# Substitutions in a minibinder against the cyanobacterial protein NblA

The target was NblA, a small cyanobacterial protein involved in phycobilisome degradation. The site comprised helical surfaces, where leucines lie among polar and charged residues, together with neighbouring loops. All structures and binding effects described here were predicted by computation, and none was measured.

Target sequence: MNASLNSLPVAPALSIEAIVEQVFRSGFLSLQQENLINELLFQRRYSEADLEMLDRLTLALLNQQVEADKPSVAKAA

Starting binder, 89 residues: MEEEEEEGYNLMEIILFIREIKRILRENPELDDEEIEYLLRQVEEAKESLEEYIEEYAESDDEDERLIEILEALLKQLEELAEILKELR

In silico complex, binder last:
């Protein structure tokens, strides 16, 4: 336990890696998890380990190996 | 009315969009022309949004190679979907 990670007082408790691990354990990506990942990506709050896990999640989603909520097709209209 | 357009498209939405288009095509082999045209328009909009994102991100010089690879793979998926939809029209 070190203090190098205490610089995130208001940030979410979860990293992209932690969120992806939750998704793989449950087999389901919720809208809340989707939004958290997108927010972390937008804020550029990620490491290489996070992106490795995101890569794995992406492939799993595209190959239908993980369930997800309805996509944003209507939003793009 | 479309105030959500200001948020733009994000990576997870594109991933889930691609996934849904693939599901629709697999489960509905006889889409009508209006449905195909709607989906093609949505795919082209997602492509344009992703291309702009990649271009902006790559110009930063601080880009992560892994993220670029993910984004480019998604762009290829969108290009393949657009070609499929054009052939179905």
């Amino acid at each position: 336990m070190n203090a190098s990670l205490n610089s995130l007082p208001v940030a979410p408790a979860l990293s992209i890696e932690a969120i992806v691990e939750q998704v793989f354990r449950s087999g389901f990506l919720s809208l809340q998890q989707e939004n958290l990942i997108n927010e972390l990506l937008f804020q550029r709050r990620y490491s290489e380990a996070d992106l490795e896990m995101l890569d794995r999640l992406t492939l799993a989603l595209l190959n239908q190996q993980v369930e997800a909520d309805k996509p944003s097709v209507a939003k793009a209209a | 009315m479309e105030e959500e357009e200001e948020e733009g498209y994000n990576l997870m939405e594109i991933i889930l969009f691609i996934r849904e288009i693939k599901r629709i095509l697999r489960e509905n082999p006889e889409l009508d022309d209006e449905e195909i045209e709607y989906l093609l328009r949505q795919v082209e909009e997602a492509k344009e949004s992703l291309e702009e994102y990649i271009e902006e991100y790559a110009e930063s010089d601080d880009e992560d190679e892994r993220l670029i690879e993910i984004l480019e793979a998604l762009l290829k998926q969108l290009e393949e979907l657009a070609e499929i939809l054009k052939e179905l029209r």

Each candidate was made from the best design so far, called the incumbent, and compared with it. Substitutions always refer to the binder.

## Candidate 1: I15G and R19Y

The binder bearing I15G and R19Y was predicted to underperform the starting design, which remained the incumbent. In helix 1, I15 had rested against target T58 and L61, contacts that glycine could not supply. Y19 reached target A68 but gave up arginine's salt bridge to target E67 and its hydrogen bonds to the target backbone at L61 and V66. Either loss could have been responsible.

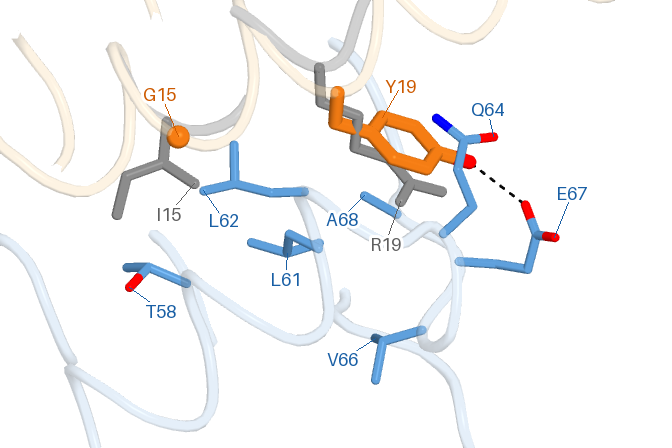
R19Y and I15G near target T58, L61 and E67, with old side chains gray, new ones orange and target residues blue. Throughout, dashed lines are the polar contacts of just the one model drawn; the discussion ignores those that don't recur across predictions.

## Candidate 2: E30P and E56Y

Relative to the incumbent, E30P and E56Y made the modelled interaction stronger, and both were carried forward. Loop position 30 had no stable contact before or after. In helix 2, Y56 replaced an unengaged glutamate, lying against target R44 and hydrogen-bonding to it and to the backbone of target F42. Tyrosine's flat ring and hydroxyl suit such a surface, making it the likelier contributor, although it was not tested alone.

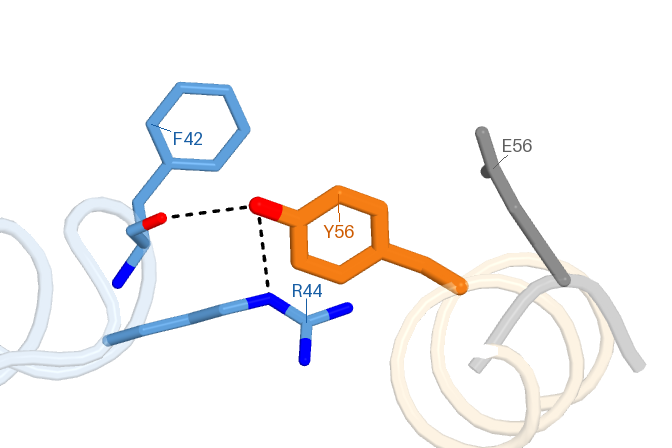
E56Y beside target F42 and R44.

## Candidate 3: Y9H, I15M and D64E

The Y9H/I15M/D64E variant was set against the incumbent, and its predicted binding was inferior, so it was discarded. Loop position 9 lost only a marginal contact, and E64, in another loop, preserved aspartate's interactions with target R44 and Y46. M15 still met target T58 but no longer L61, suggesting that flexible methionine filled this space less well than branched isoleucine.

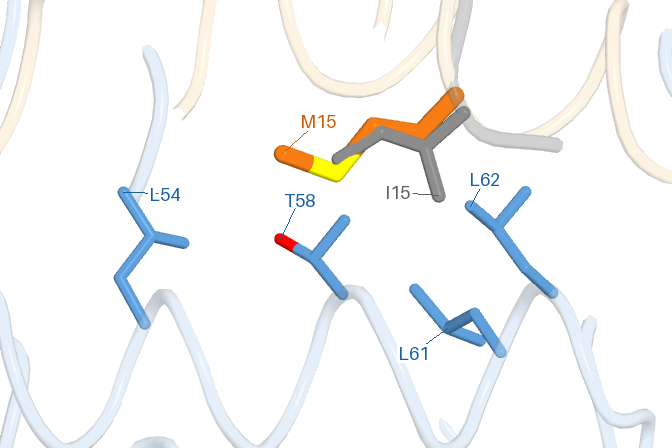
I15M near target T58 and L61.

## Candidate 4: E13I and R19H

By the model's reckoning, the E13I/R19H variant was a much weaker binder, and the incumbent stood. I13, in helix 1, removed a like-charge pairing with target E34, ordinarily a benefit. The shorter, mostly neutral H19 hydrogen-bonded to target Q64 and V66, but lost arginine's bond to the target L61 backbone and its contact with target L62. Position 19 was the more plausible cause, though the two effects were not separated.

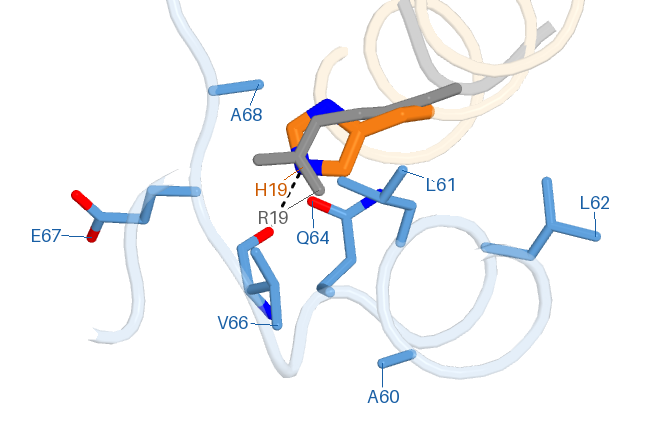
R19H among target L61, L62, Q64 and V66.

## Candidate 5: E13Q, E20Q and E63F

E13Q, E20Q and E63F were together expected to leave affinity about intact and were not adopted. Q13 relieved the charge opposition with target E34, and F63, in a loop, settled against target Y46. In helix 1, Q20 gave up glutamate's contacts with target P71 and V73, only grazing target A74 and A77. These changes may have cancelled, or each may have mattered little.

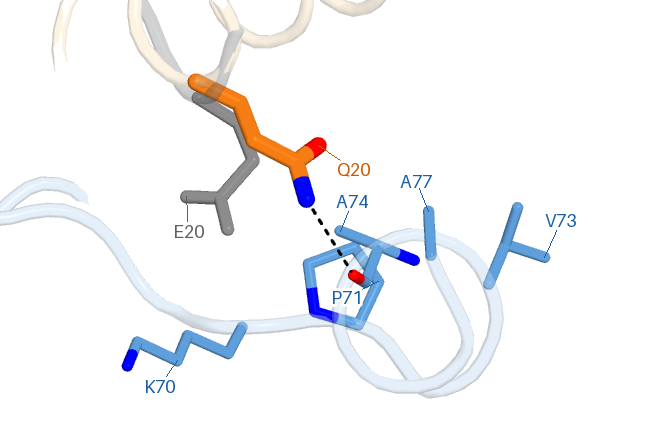
E20Q near target P71, V73, A74 and A77.

## Candidate 6: M12E, E20Y and K22R

The M12E/E20Y/K22R variant was predicted to bind far less tightly than the incumbent and was dropped. It could not be placed reliably on the target, so its contacts were unknown. Of these helix 1 residues, K22 had only brushed the target and E20 had met target P71 and V73, while M12 had nestled against target E34, I37 and N38. A carboxylate beside that glutamate and isoleucine would plausibly be unfavorable.

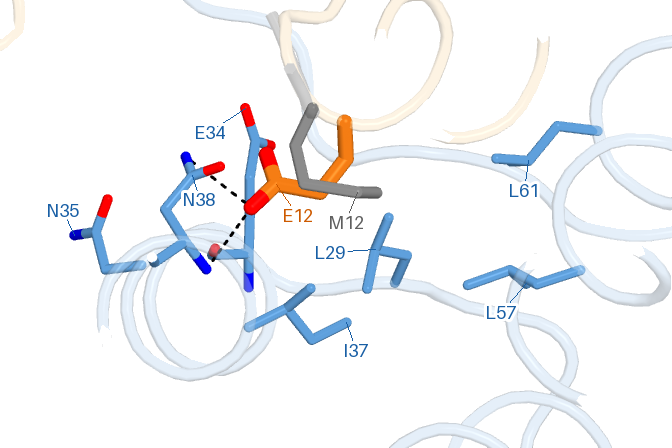
M12E near target E34, I37 and N38.

## Candidate 7: R19M, E20L and L67Q

The binder bearing R19M, E20L and L67Q greatly underperformed the incumbent in the prediction and was rejected. Its binding geometry was uncertain. Methionine could not reproduce R19's hydrogen bonds to the target backbone, and glutamine put a polar group in helix 3 where L67 had contacted target L41, Y46 and L51. Neither change could be disentangled from E20L.

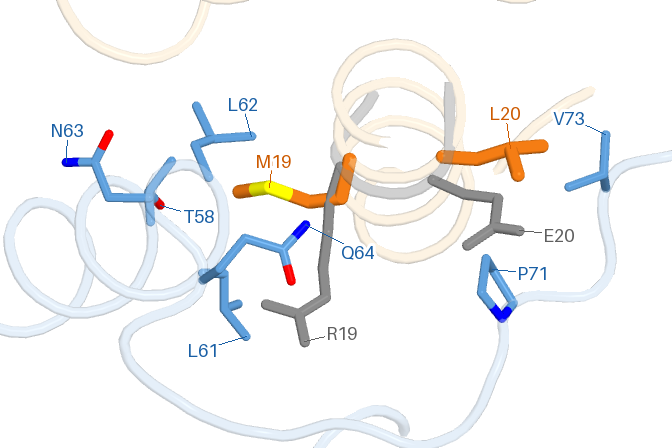
R19M and E20L, overlaid on the earlier design's pose, near target L61, Q64, P71 and V73.

## Candidate 8: R66L

R66L made the computed interaction neither appreciably stronger nor weaker, and arginine was retained. Leucine at this helix 3 position kept the contacts with target L51 and E52 while losing a salt bridge to target D55. That charge pair therefore appeared dispensable.

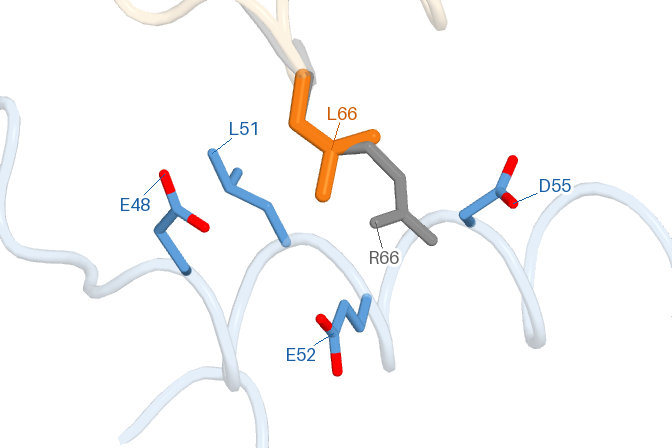
R66L beside target L51, E52 and D55.

## Candidate 9: R19K

The R19K variant was predicted to be superior in binding and became the incumbent. Lysine preserved the positive charge and the hydrogen bonds to the target backbone at L61 and V66. It left target L62 but added hydrogen bonds to target Q64 and contact with target E67. Its compact ammonium group may have fitted among the backbone carbonyls better than arginine's broad guanidinium. The gain came although binder Y38 lost its contacts and binder Y56 lost a hydrogen bond.

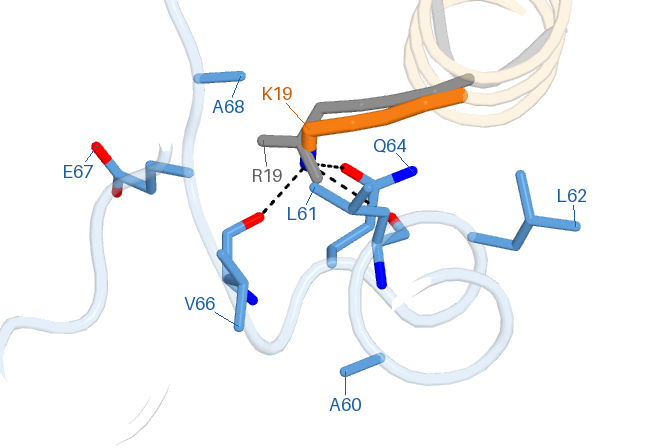
R19K among target L61, Q64, V66 and E67.

## Candidate 10: Y9W, N10F and M12G

The model rated the Y9W/N10F/M12G variant a far weaker binder, leaving the incumbent in place. No dependable complex emerged. Y9 had been peripheral, but its loop neighbour N10 had hydrogen-bonded to target N38, which a phenylalanine side chain cannot do. Glycine also removed the M12 side chain, so the hold around target N38 probably suffered twice.

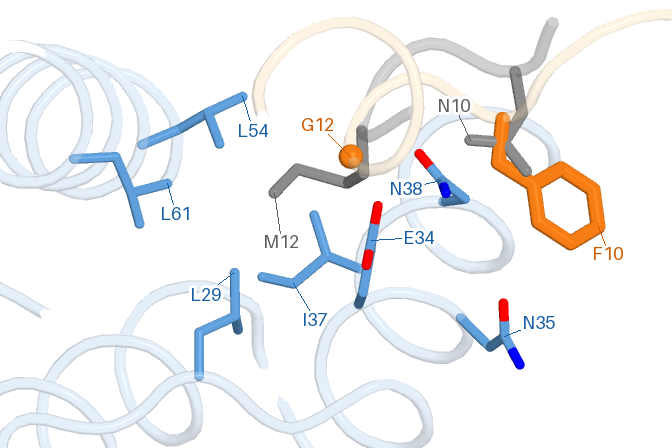
M12G and N10F near target E34, I37 and N38.

## Candidate 11: I15L and L67V

I15L with L67V was expected to lower affinity, and the pair was set aside. L15 maintained isoleucine's contacts with target T58 and L61 and added L62. The shorter V67 still touched target Y46 and L51 but fell short of L41. That gap offered the simpler explanation, without excluding a cost from the altered shape at position 15.

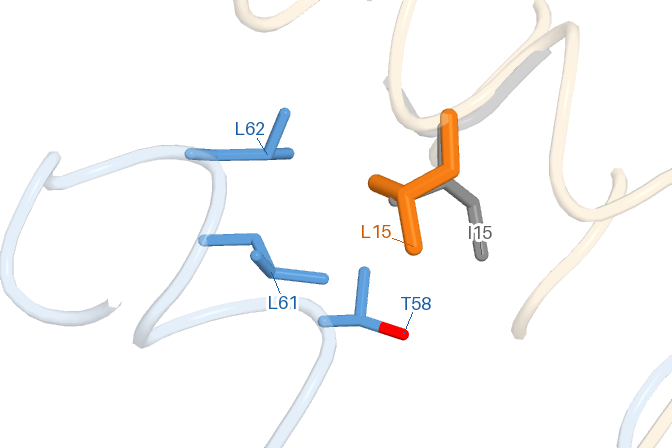
I15L against target T58, L61 and L62.

## Candidate 12: L67W

The modelled complex with the L67W variant was less tight than the incumbent's, so leucine stayed. Tryptophan kept contact with target L41 and L51 but exchanged target Y46 for L54. This single substitution suggested that the pocket called for a particular shape, which extra hydrophobic bulk could not replace.

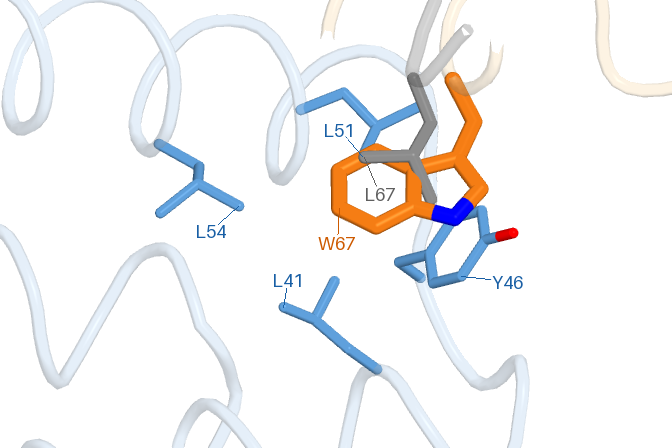
L67W among target L41, Y46, L51 and L54.

## Candidate 13: S60G

The binder bearing S60G was predicted to perform much like the incumbent and did not replace it. Without the serine hydroxyl, this loop position lost its hydrogen bond to target R44 and merely skimmed that residue. The bond evidently added little, perhaps because water competes well for exposed polar groups.

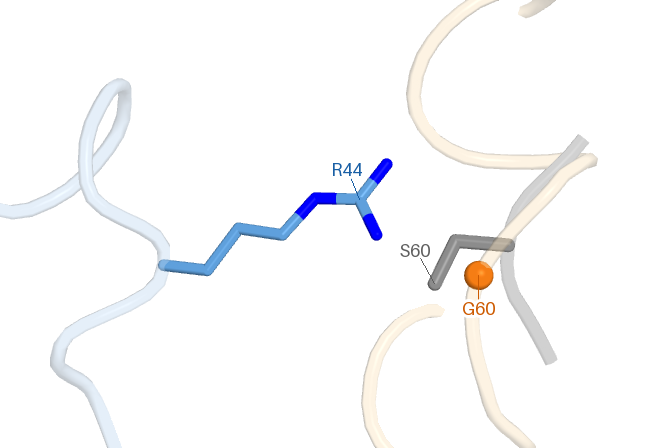
S60G beside target R44.

## Candidate 14: L11P, L16V and E63R

L11P, L16V and E63R strengthened the predicted interaction, and all were carried forward. P11 kept leucine's contact with target L41 and added F42, near the start of helix 1, where proline is readily accommodated. Further along, V16 retained target A68 but withdrew from target L29, E34 and L61. Position 63 had no lasting contact in either form. The like-charge pairing of binder E13 with target E34 also disappeared, and no single substitution could be credited.

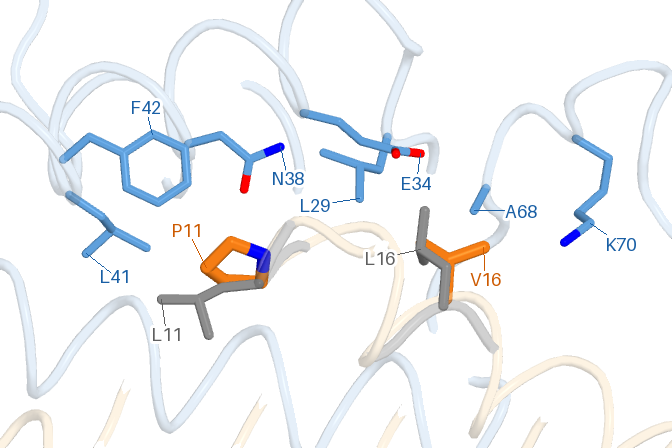
L16V and L11P near target L29, L41, F42 and A68.

## Candidate 15: M12K

The M12K variant proved far inferior in predicted binding and was discarded. The contacts of M12 with target E34, I37 and N38 gave way to a complex that could not be modelled with confidence. Although lysine might have paired with target E34, it failed as glutamate and glycine had in combinations, implying a need for an uncharged, space-filling side chain.

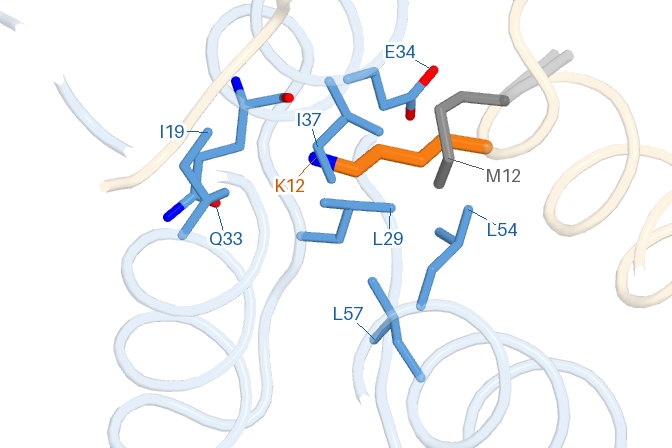
M12K, overlaid on the earlier design's pose, near target L29, E34 and I37.

## Candidate 16: P11F, R66F and L67M

By the model's estimate, the P11F/R66F/L67M variant bound much more weakly, and the incumbent was kept. F11 traded target F42 for L54, and F66 lost a salt bridge to target E52. M67 lost target Y46, as did the unchanged binder D64. Since position 66 had tolerated leucine, the disruption at target F42 and Y46 seemed a likelier cause than the lost charge.

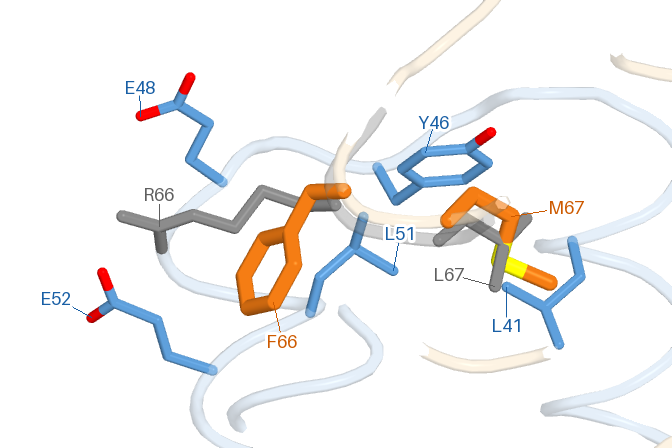
R66F and L67M near target Y46, L51 and E52.

## Final design and interface preferences

The best design carried L11P, L16V, R19K, E30P, E56Y and E63R. It was predicted to bind far better than the starting design, through a confidently modelled interface.

Final sequence: MEEEEEEGYNPMEIIVFIKEIKRILRENPPLDDEEIEYLLRQVEEAKESLEEYIEYYAESDDRDERLIEILEALLKQLEELAEILKELR

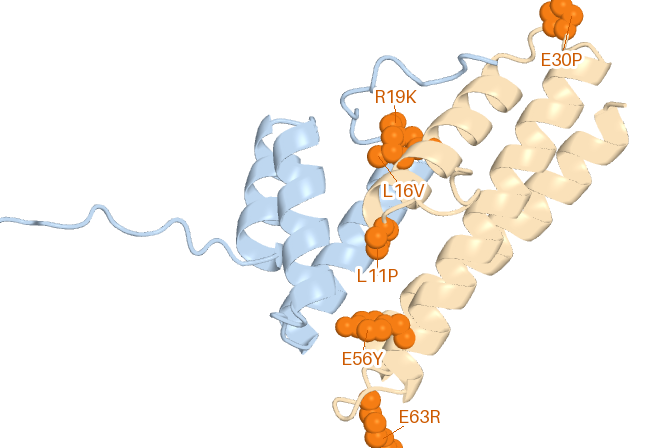
The final complex, with the target pale blue, the binder pale orange and side chains differing from the start as orange spheres.

The predictions favored methionine at binder position 12 against target I37 and N38, and leucine at 67 among target L41, Y46 and L51. At binder position 19 they favored a positive hydrogen-bond donor facing the target backbone at L61–V66, with lysine preferred to arginine. Less direct evidence, from combined substitutions, supported isoleucine at 15 against target T58 and L61, proline at 11 against target L41 and F42, and tyrosine at 56 against target R44.

Polar contacts from binder positions 60 and 66 appeared expendable. The predictions argued against charge or glycine at 12 and against tryptophan at 67, while every candidate that otherwise replaced L67, replaced I15 or removed the positive charge at 19 also had weaker modelled binding.